Target, a DUF5675 domain-containing protein from Orenia: MNEIRVIRKEESEESILGEIYVDGEKVGYTLERTWKNNLPNESCIPPGEYKAFIKKKETSRWSYDVIQLEDVFKRTAIQIHVGNYPDDTQGCILVGKGKGKDAVWSSRDAFEELMSKIDSEELKVIVEYDNKKKRG

Starting nanobody: QVKLEESGGGLVQAGRSLRLSCAASEHLSSVSMMGWFRQAPGKERESVAVIRISRDRTSYADSVKGRFTISRDNAKKTLYLQMNSLKPEDTAVYYCAAQDKDEGGKASWGQGTQVTVSS

Modelled complex:
Amino acid sequence: MNEIRVIRKEESEESILGEIYVDGEKVGYTLERTWKNNLPNESCIPPGEYKAFIKKKETSRWSYDVIQLEDVFKRTAIQIHVGNYPDDTQGCILVGKGKGKDAVWSSRDAFEELMSKIDSEELKVIVEYDNKKKRG
Amino acid sequence: QVKLEESGGGLVQAGRSLRLSCAASEHLSSVSMMGWFRQAPGKERESVAVIRISRDRTSYADSVKGRFTISRDNAKKTLYLQMNSLKPEDTAVYYCAAQDKDEGGKASWGQGTQVTVSS
């Protein structure tokens, strides 16, 4: 089983920037929308542990395979996918090799690296806040 | 694919201004986003200012908001960073970056230009 860990680090009015790890090794950064009471299409998802799977492009709206989270409370089609800005997602998790104000950079490169580290049919995605960032 | 070349760095006294330029090898419409990043010794590269080309929308790091202005000249294929009220903490190598127009494309980076702010 591969474990993907998303650690939310910084929040602004428009986004949450974080870091993403696969089996304990940092791959890059994440970008999510801010918390809006789990409202579909507007909010990031609740923190927690989620089972996940590779959703093949043949059954998806994307031209590439994506990681889809299972059983996200009151949400559907929550994925890790390519994108750079908060408005490139409606609550999914975007990845990048670099970060900026309300943005991630080189998202395709980061996503390809992330996918290259997955070698199990069983995936777990953990989303959590970095409690150490309460005082920065 | 796009090639970037920064210029305009140097040594400057605190409180003064400096303008960085980034010449691009292609029309700016070929990229979705351009920006300035900086890296101080022993620190990670951080975003300073970003412009989304298609929306002409800008954003800034909190530490530079109100002091720095990102702008562009499409005819000259050039991105600018006007840096006013410089502080010693702004000392860093400044990099220009551009990201391909496709979704999440590759980022191109310049070689960097040193900005040193003396107190």

The target site combines strands (including V104 and W105), loops (including V82 to Y85 and K101) and helices (including D87, R108 and D109). Numbering is sequential along each chain, not by an antibody scheme. All structures and binding effects here are computed, not measured. Each mutant is compared with the reference, meaning the best design so far.

## Mutant 1: position 33

With M to Q at position 33, in CDR1, predicted affinity rises above the starting nanobody's. The start has no reliable pose, whereas Q33 settles against target Y85 and W105. Glutamine keeps a similar reach but adds a polar tip, which plausibly suits these partly polar aromatics. This becomes the reference.

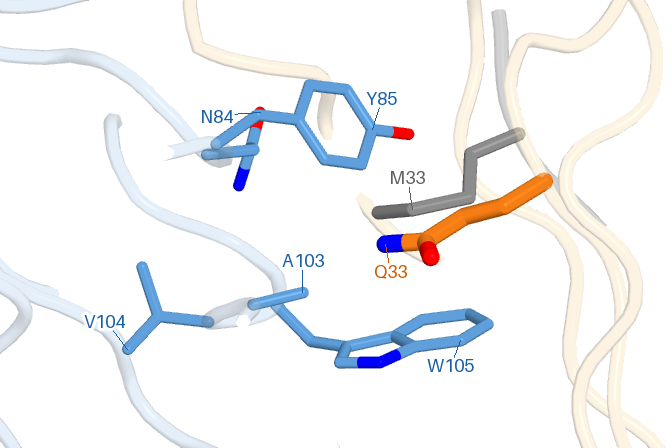
M to Q at position 33 near target Y85 and W105, with the old side chain gray, the new one orange and target residues blue. These views use one predicted model apiece and draw its polar contacts as dashes; the text goes by what most predictions agree on, which may be fewer bonds.

## Mutant 2: position 104

G to D at position 104, in CDR3, is predicted to bind far more weakly than the reference. The glycine backbone hydrogen-bonds to target N84 and the backbones of S107 and R108; with aspartate, no convincing pose emerges. Such a close approach probably leaves little room for a side chain.

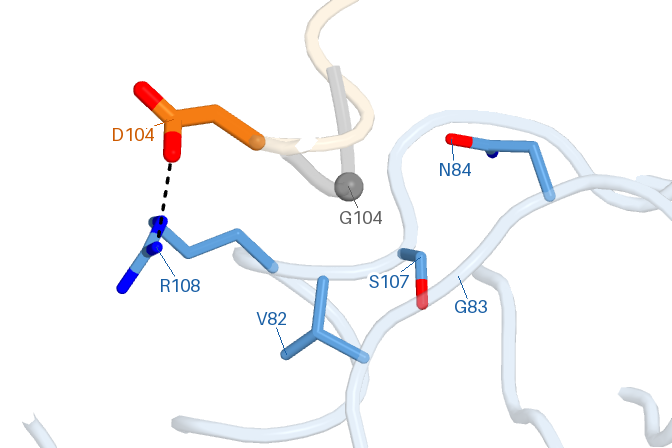
G to D at position 104, with target N84, S107 and R108.

## Mutant 3: position 99

Changing Q to E at position 99, in CDR3, brings a loss in modelled binding. Q99 lies against target N84 and W105, hydrogen-bonding to N84 and the S106 backbone. Glutamate has the same shape but adds charge and cannot donate hydrogen bonds, which may be why the pose becomes uncertain.

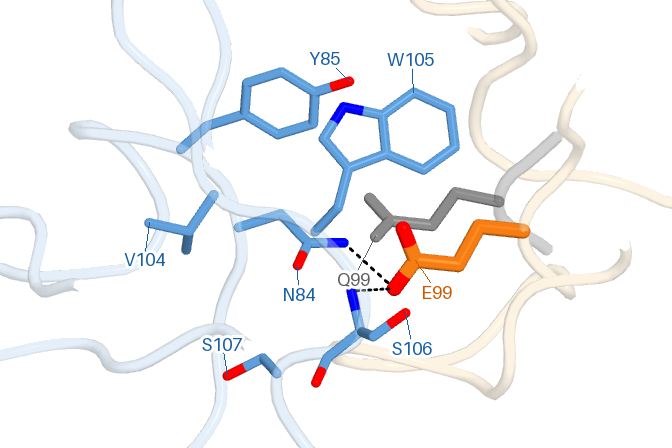
Q to E at position 99, with target N84, W105 and S106.

## Mutant 4: position 105

The mutant with G to F at position 105, in CDR3, is expected to associate much less readily. Binder G105 hydrogen-bonds through its backbone to target N84, and the mutant has no dependable pose. A ring likely crowds the loop or changes its shape.

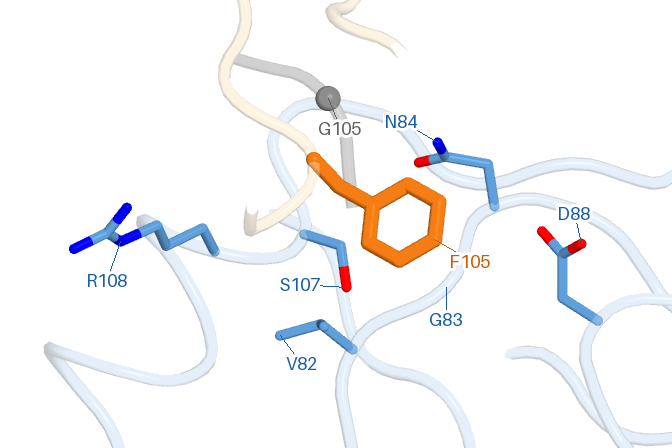
G to F at position 105, with target V82, G83 and N84.

## Mutant 5: position 106

For K to Y at position 106, also in CDR3, computed binding is far weaker than the reference's. Lysine forms a salt bridge with target D109, while tyrosine yields no trustworthy pose. A rigid, neutral ring seems a poor substitute for a flexible cation here.

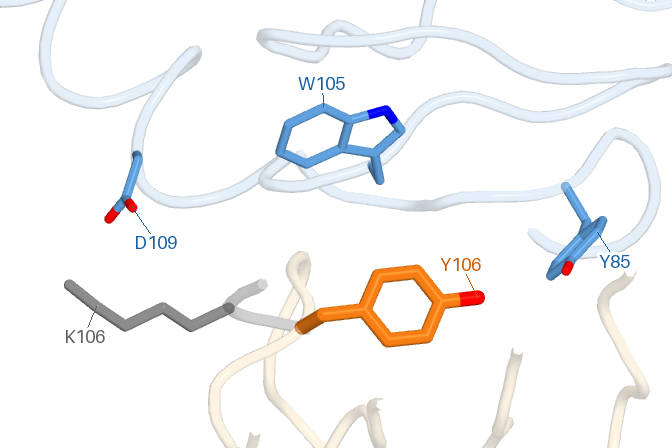
K to Y at position 106, with target Y85, W105 and D109.

## Mutant 6: position 105

G to Y at position 105 gives lower predicted affinity. The pose that lets the glycine backbone reach target N84 is again no longer clear. The drop is smaller than with phenylalanine, for reasons the contacts don't reveal, but both results suggest that bulk fits badly.

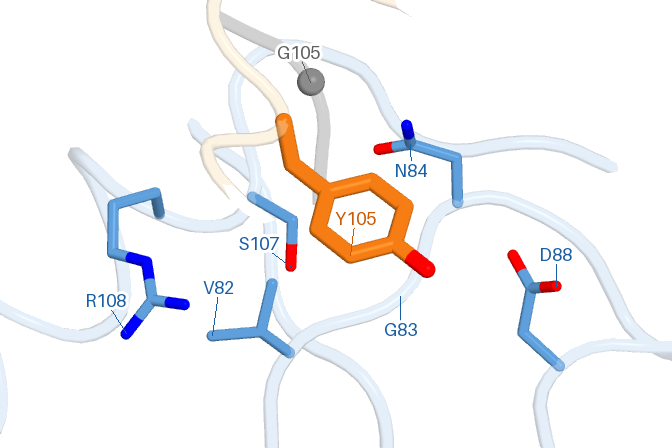
G to Y at position 105, with target V82, G83 and N84.

## Mutant 7: position 59

With S to R at position 59, in CDR2, modelled affinity sinks below the reference's. Serine rests against target K101; with arginine, the nanobody cannot be placed reliably. Extra length and a positive charge beside that lysine are both plausible causes.

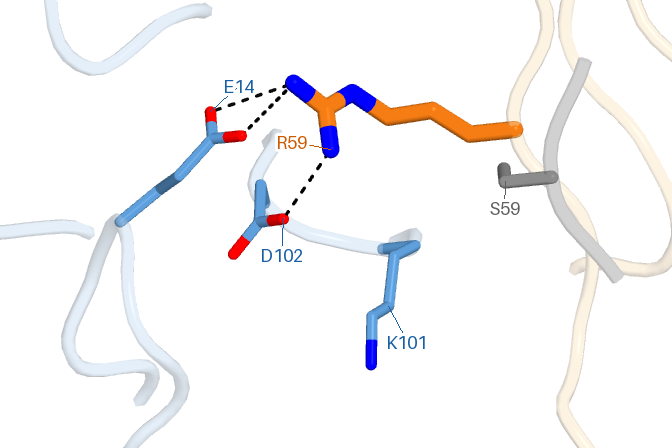
S to R at position 59, with target E14, K101 and D102.

## Mutant 8: position 34

M to I at position 34, in CDR1, is predicted to bind more strongly. Both residues only graze target W105, and the salt bridge from binder K106 to target D109 disappears, so contacts don't explain the gain. Isoleucine may support the nanobody's own fold better. The reference now carries Q33 and I34.

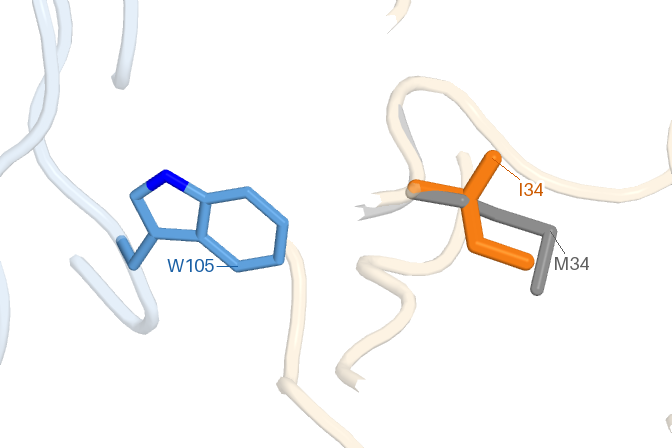
M to I at position 34, with target W105.

## Mutant 9: position 104

Changing G to F at position 104 costs computed binding. The ring finds target V82, but this position loses its backbone hydrogen bonds to target S107 and R108. Together with the aspartate result, this suggests that a close backbone fit is worth more than an added side chain.

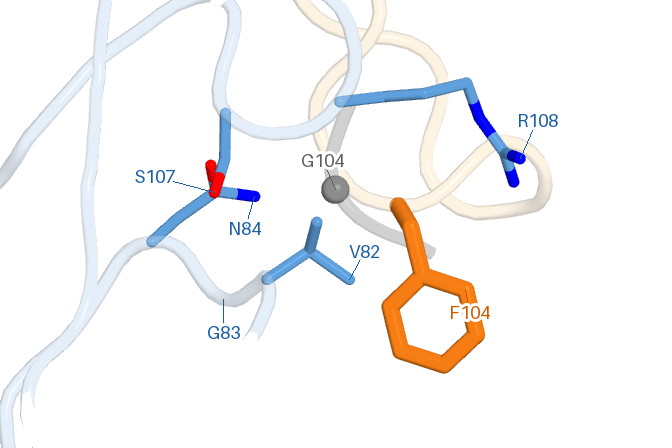
G to F at position 104, with target V82, S107 and R108.

## Mutant 10: position 35

The mutant with G to R at position 35, in CDR1, is expected to associate far less readily. G35 only brushes target W105, yet arginine leaves no credible pose. Glycine may matter for the space it leaves that tryptophan.

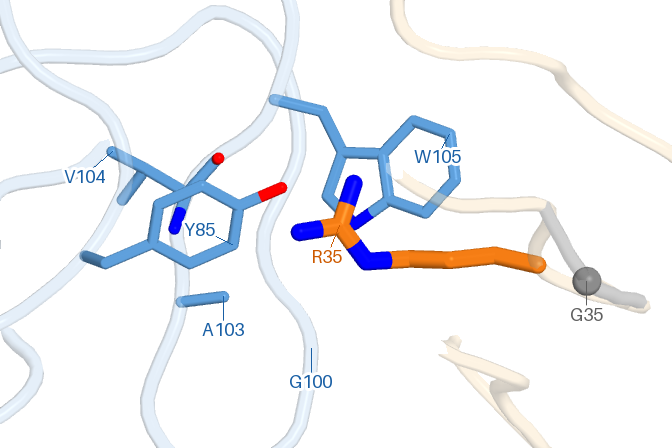
G to R at position 35, laid onto the reference pose, with target Y85 and W105.

## Mutant 11: position 98

For A to R at position 98, in CDR3, predicted binding is weaker. Either residue makes only marginal contact with target W105, so the interface offers no clear explanation. Arginine might disturb the base of the loop.

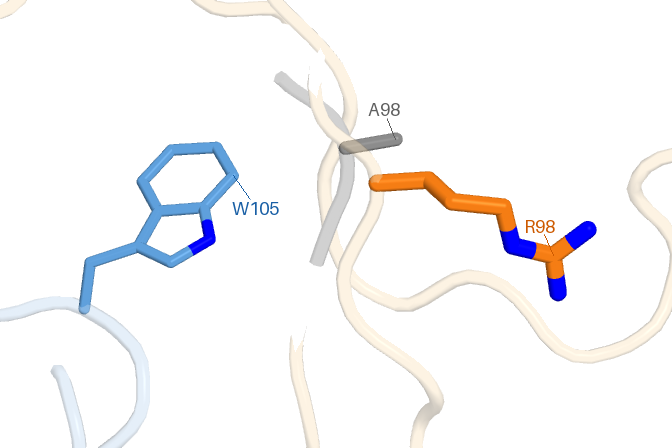
A to R at position 98, with target W105.

## Mutant 12: position 52

R to N at position 52, in CDR2, lowers modelled affinity. Arginine lies against target Y85 and forms a salt bridge with D87. The shorter, neutral asparagine keeps only the Y85 contact, so the missing charge pair is the likely cost.

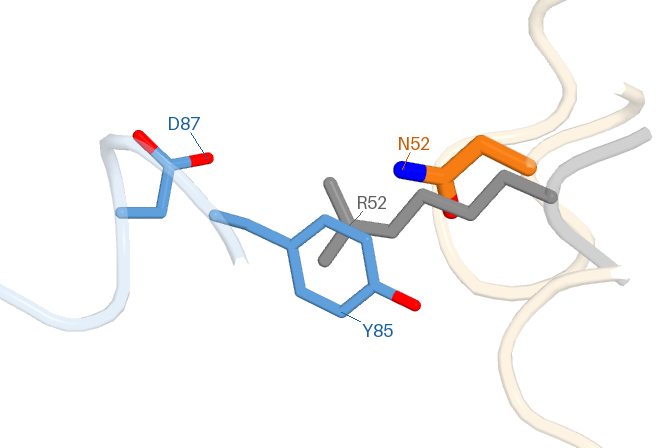
R to N at position 52, with target Y85 and D87.

## Mutant 13: position 107

With A to K at position 107, in CDR3, predicted affinity falls far below the reference's. The alanine backbone hydrogen-bonds to target S106, and lysine leaves the pose unresolved. A long, charged side chain probably obstructs that close approach.

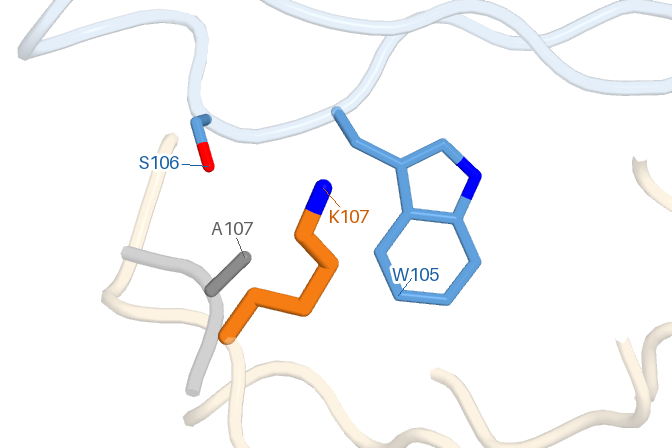
A to K at position 107, with target W105 and S106.

## Mutant 14: position 35

G to D at position 35 is computed to bind much more weakly. Glycine's light contact with target W105 again gives way to an uncertain pose. Since both charge signs fare badly, the likely problem is crowding or burying any charge here.

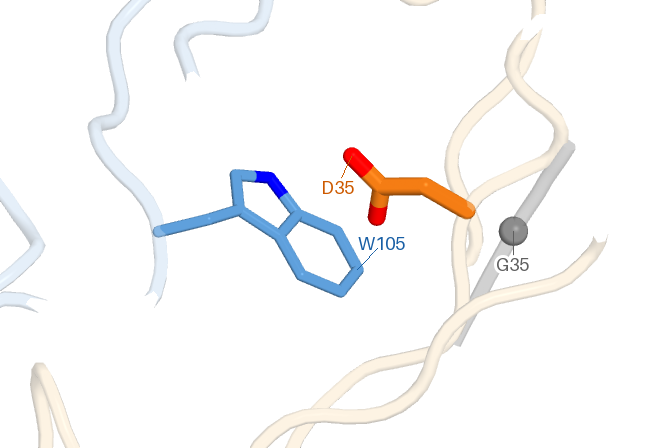
G to D at position 35, laid onto the reference pose, with target W105.

## Mutant 15: position 97

Changing A to L at position 97, at the start of CDR3, brings a large loss in predicted binding. Alanine already sits against target W105, and leucine gives no reliable pose. Both are hydrophobic, so size is the probable issue.

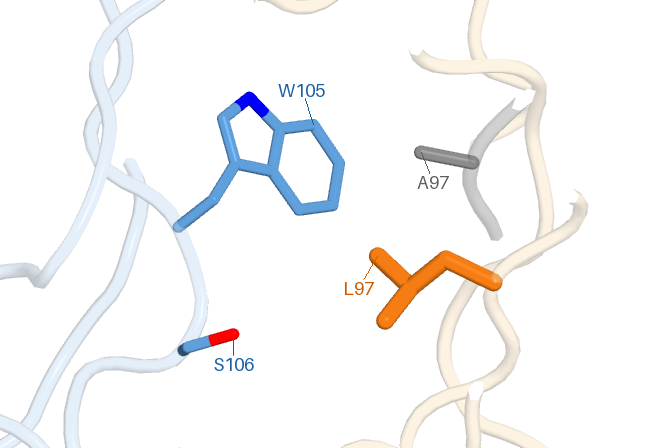
A to L at position 97, with target W105 and S106.

## Mutant 16: position 106

The mutant with K to R at position 106 is expected to associate more readily. In this reference, lysine only skims target S106 and D109. Arginine lies along target R108 and D109 and forms salt bridges with D109 and E112. Its broad charged head can span both acids, which apparently outweighs having R108's positive charge nearby.

Elsewhere, binder Q33 gains a hydrogen bond to target Y85, binder E103 meets target W62 and V82, and binder G104 loses its backbone bond to target R108. This mutation is kept.

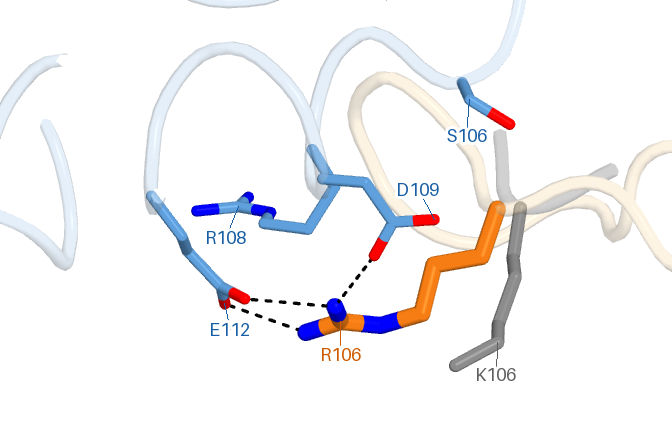
K to R at position 106, with target R108, D109 and E112.

## What this target wants

The best design combines Q33, I34 and R106. It has a confident modelled interface and is predicted to bind far better than the start.

Final sequence: QVKLEESGGGLVQAGRSLRLSCAASEHLSSVSQIGWFRQAPGKERESVAVIRISRDRTSYADSVKGRFTISRDNAKKTLYLQMNSLKPEDTAVYYCAAQDKDEGGRASWGQGTQVTVSS

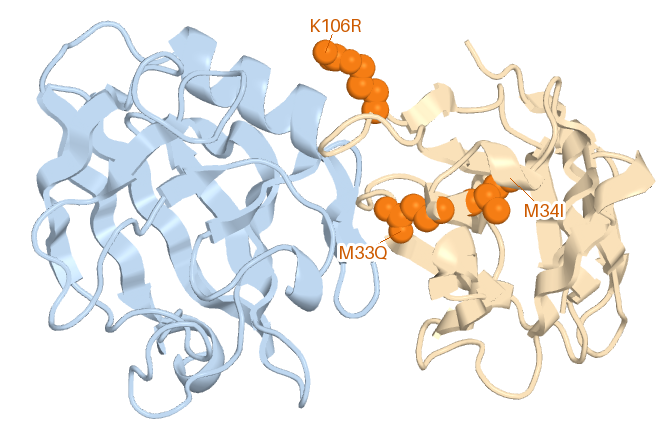
The whole final complex, with the target pale blue, the nanobody pale orange and changed side chains as orange spheres.

The predictions favor a snug pocket for target W105, lined by binder Q33, F37, V50, A97 and Q99. They prefer neutral amides at 33 and 99, glycine at 35, alanine at 97 and 98, and isoleucine at 34, probably for indirect reasons.

In CDR3, they favor keeping G104, G105 and A107 small, so the backbone can hydrogen-bond to target N84 and the S106 to R108 stretch.

Around this core, they favor matched charges: binder R52 with target D87, and binder R106 with target D109 and E112. Binder R55, E103 and E44 also pair with target D87, R108 and K26 respectively, though none is tested by mutation.

They disfavor added bulk or charge around target W105, larger side chains where CDR3's backbone binds, neutral replacements at binder 52 and 106, and arginine at binder 59 beside target K101.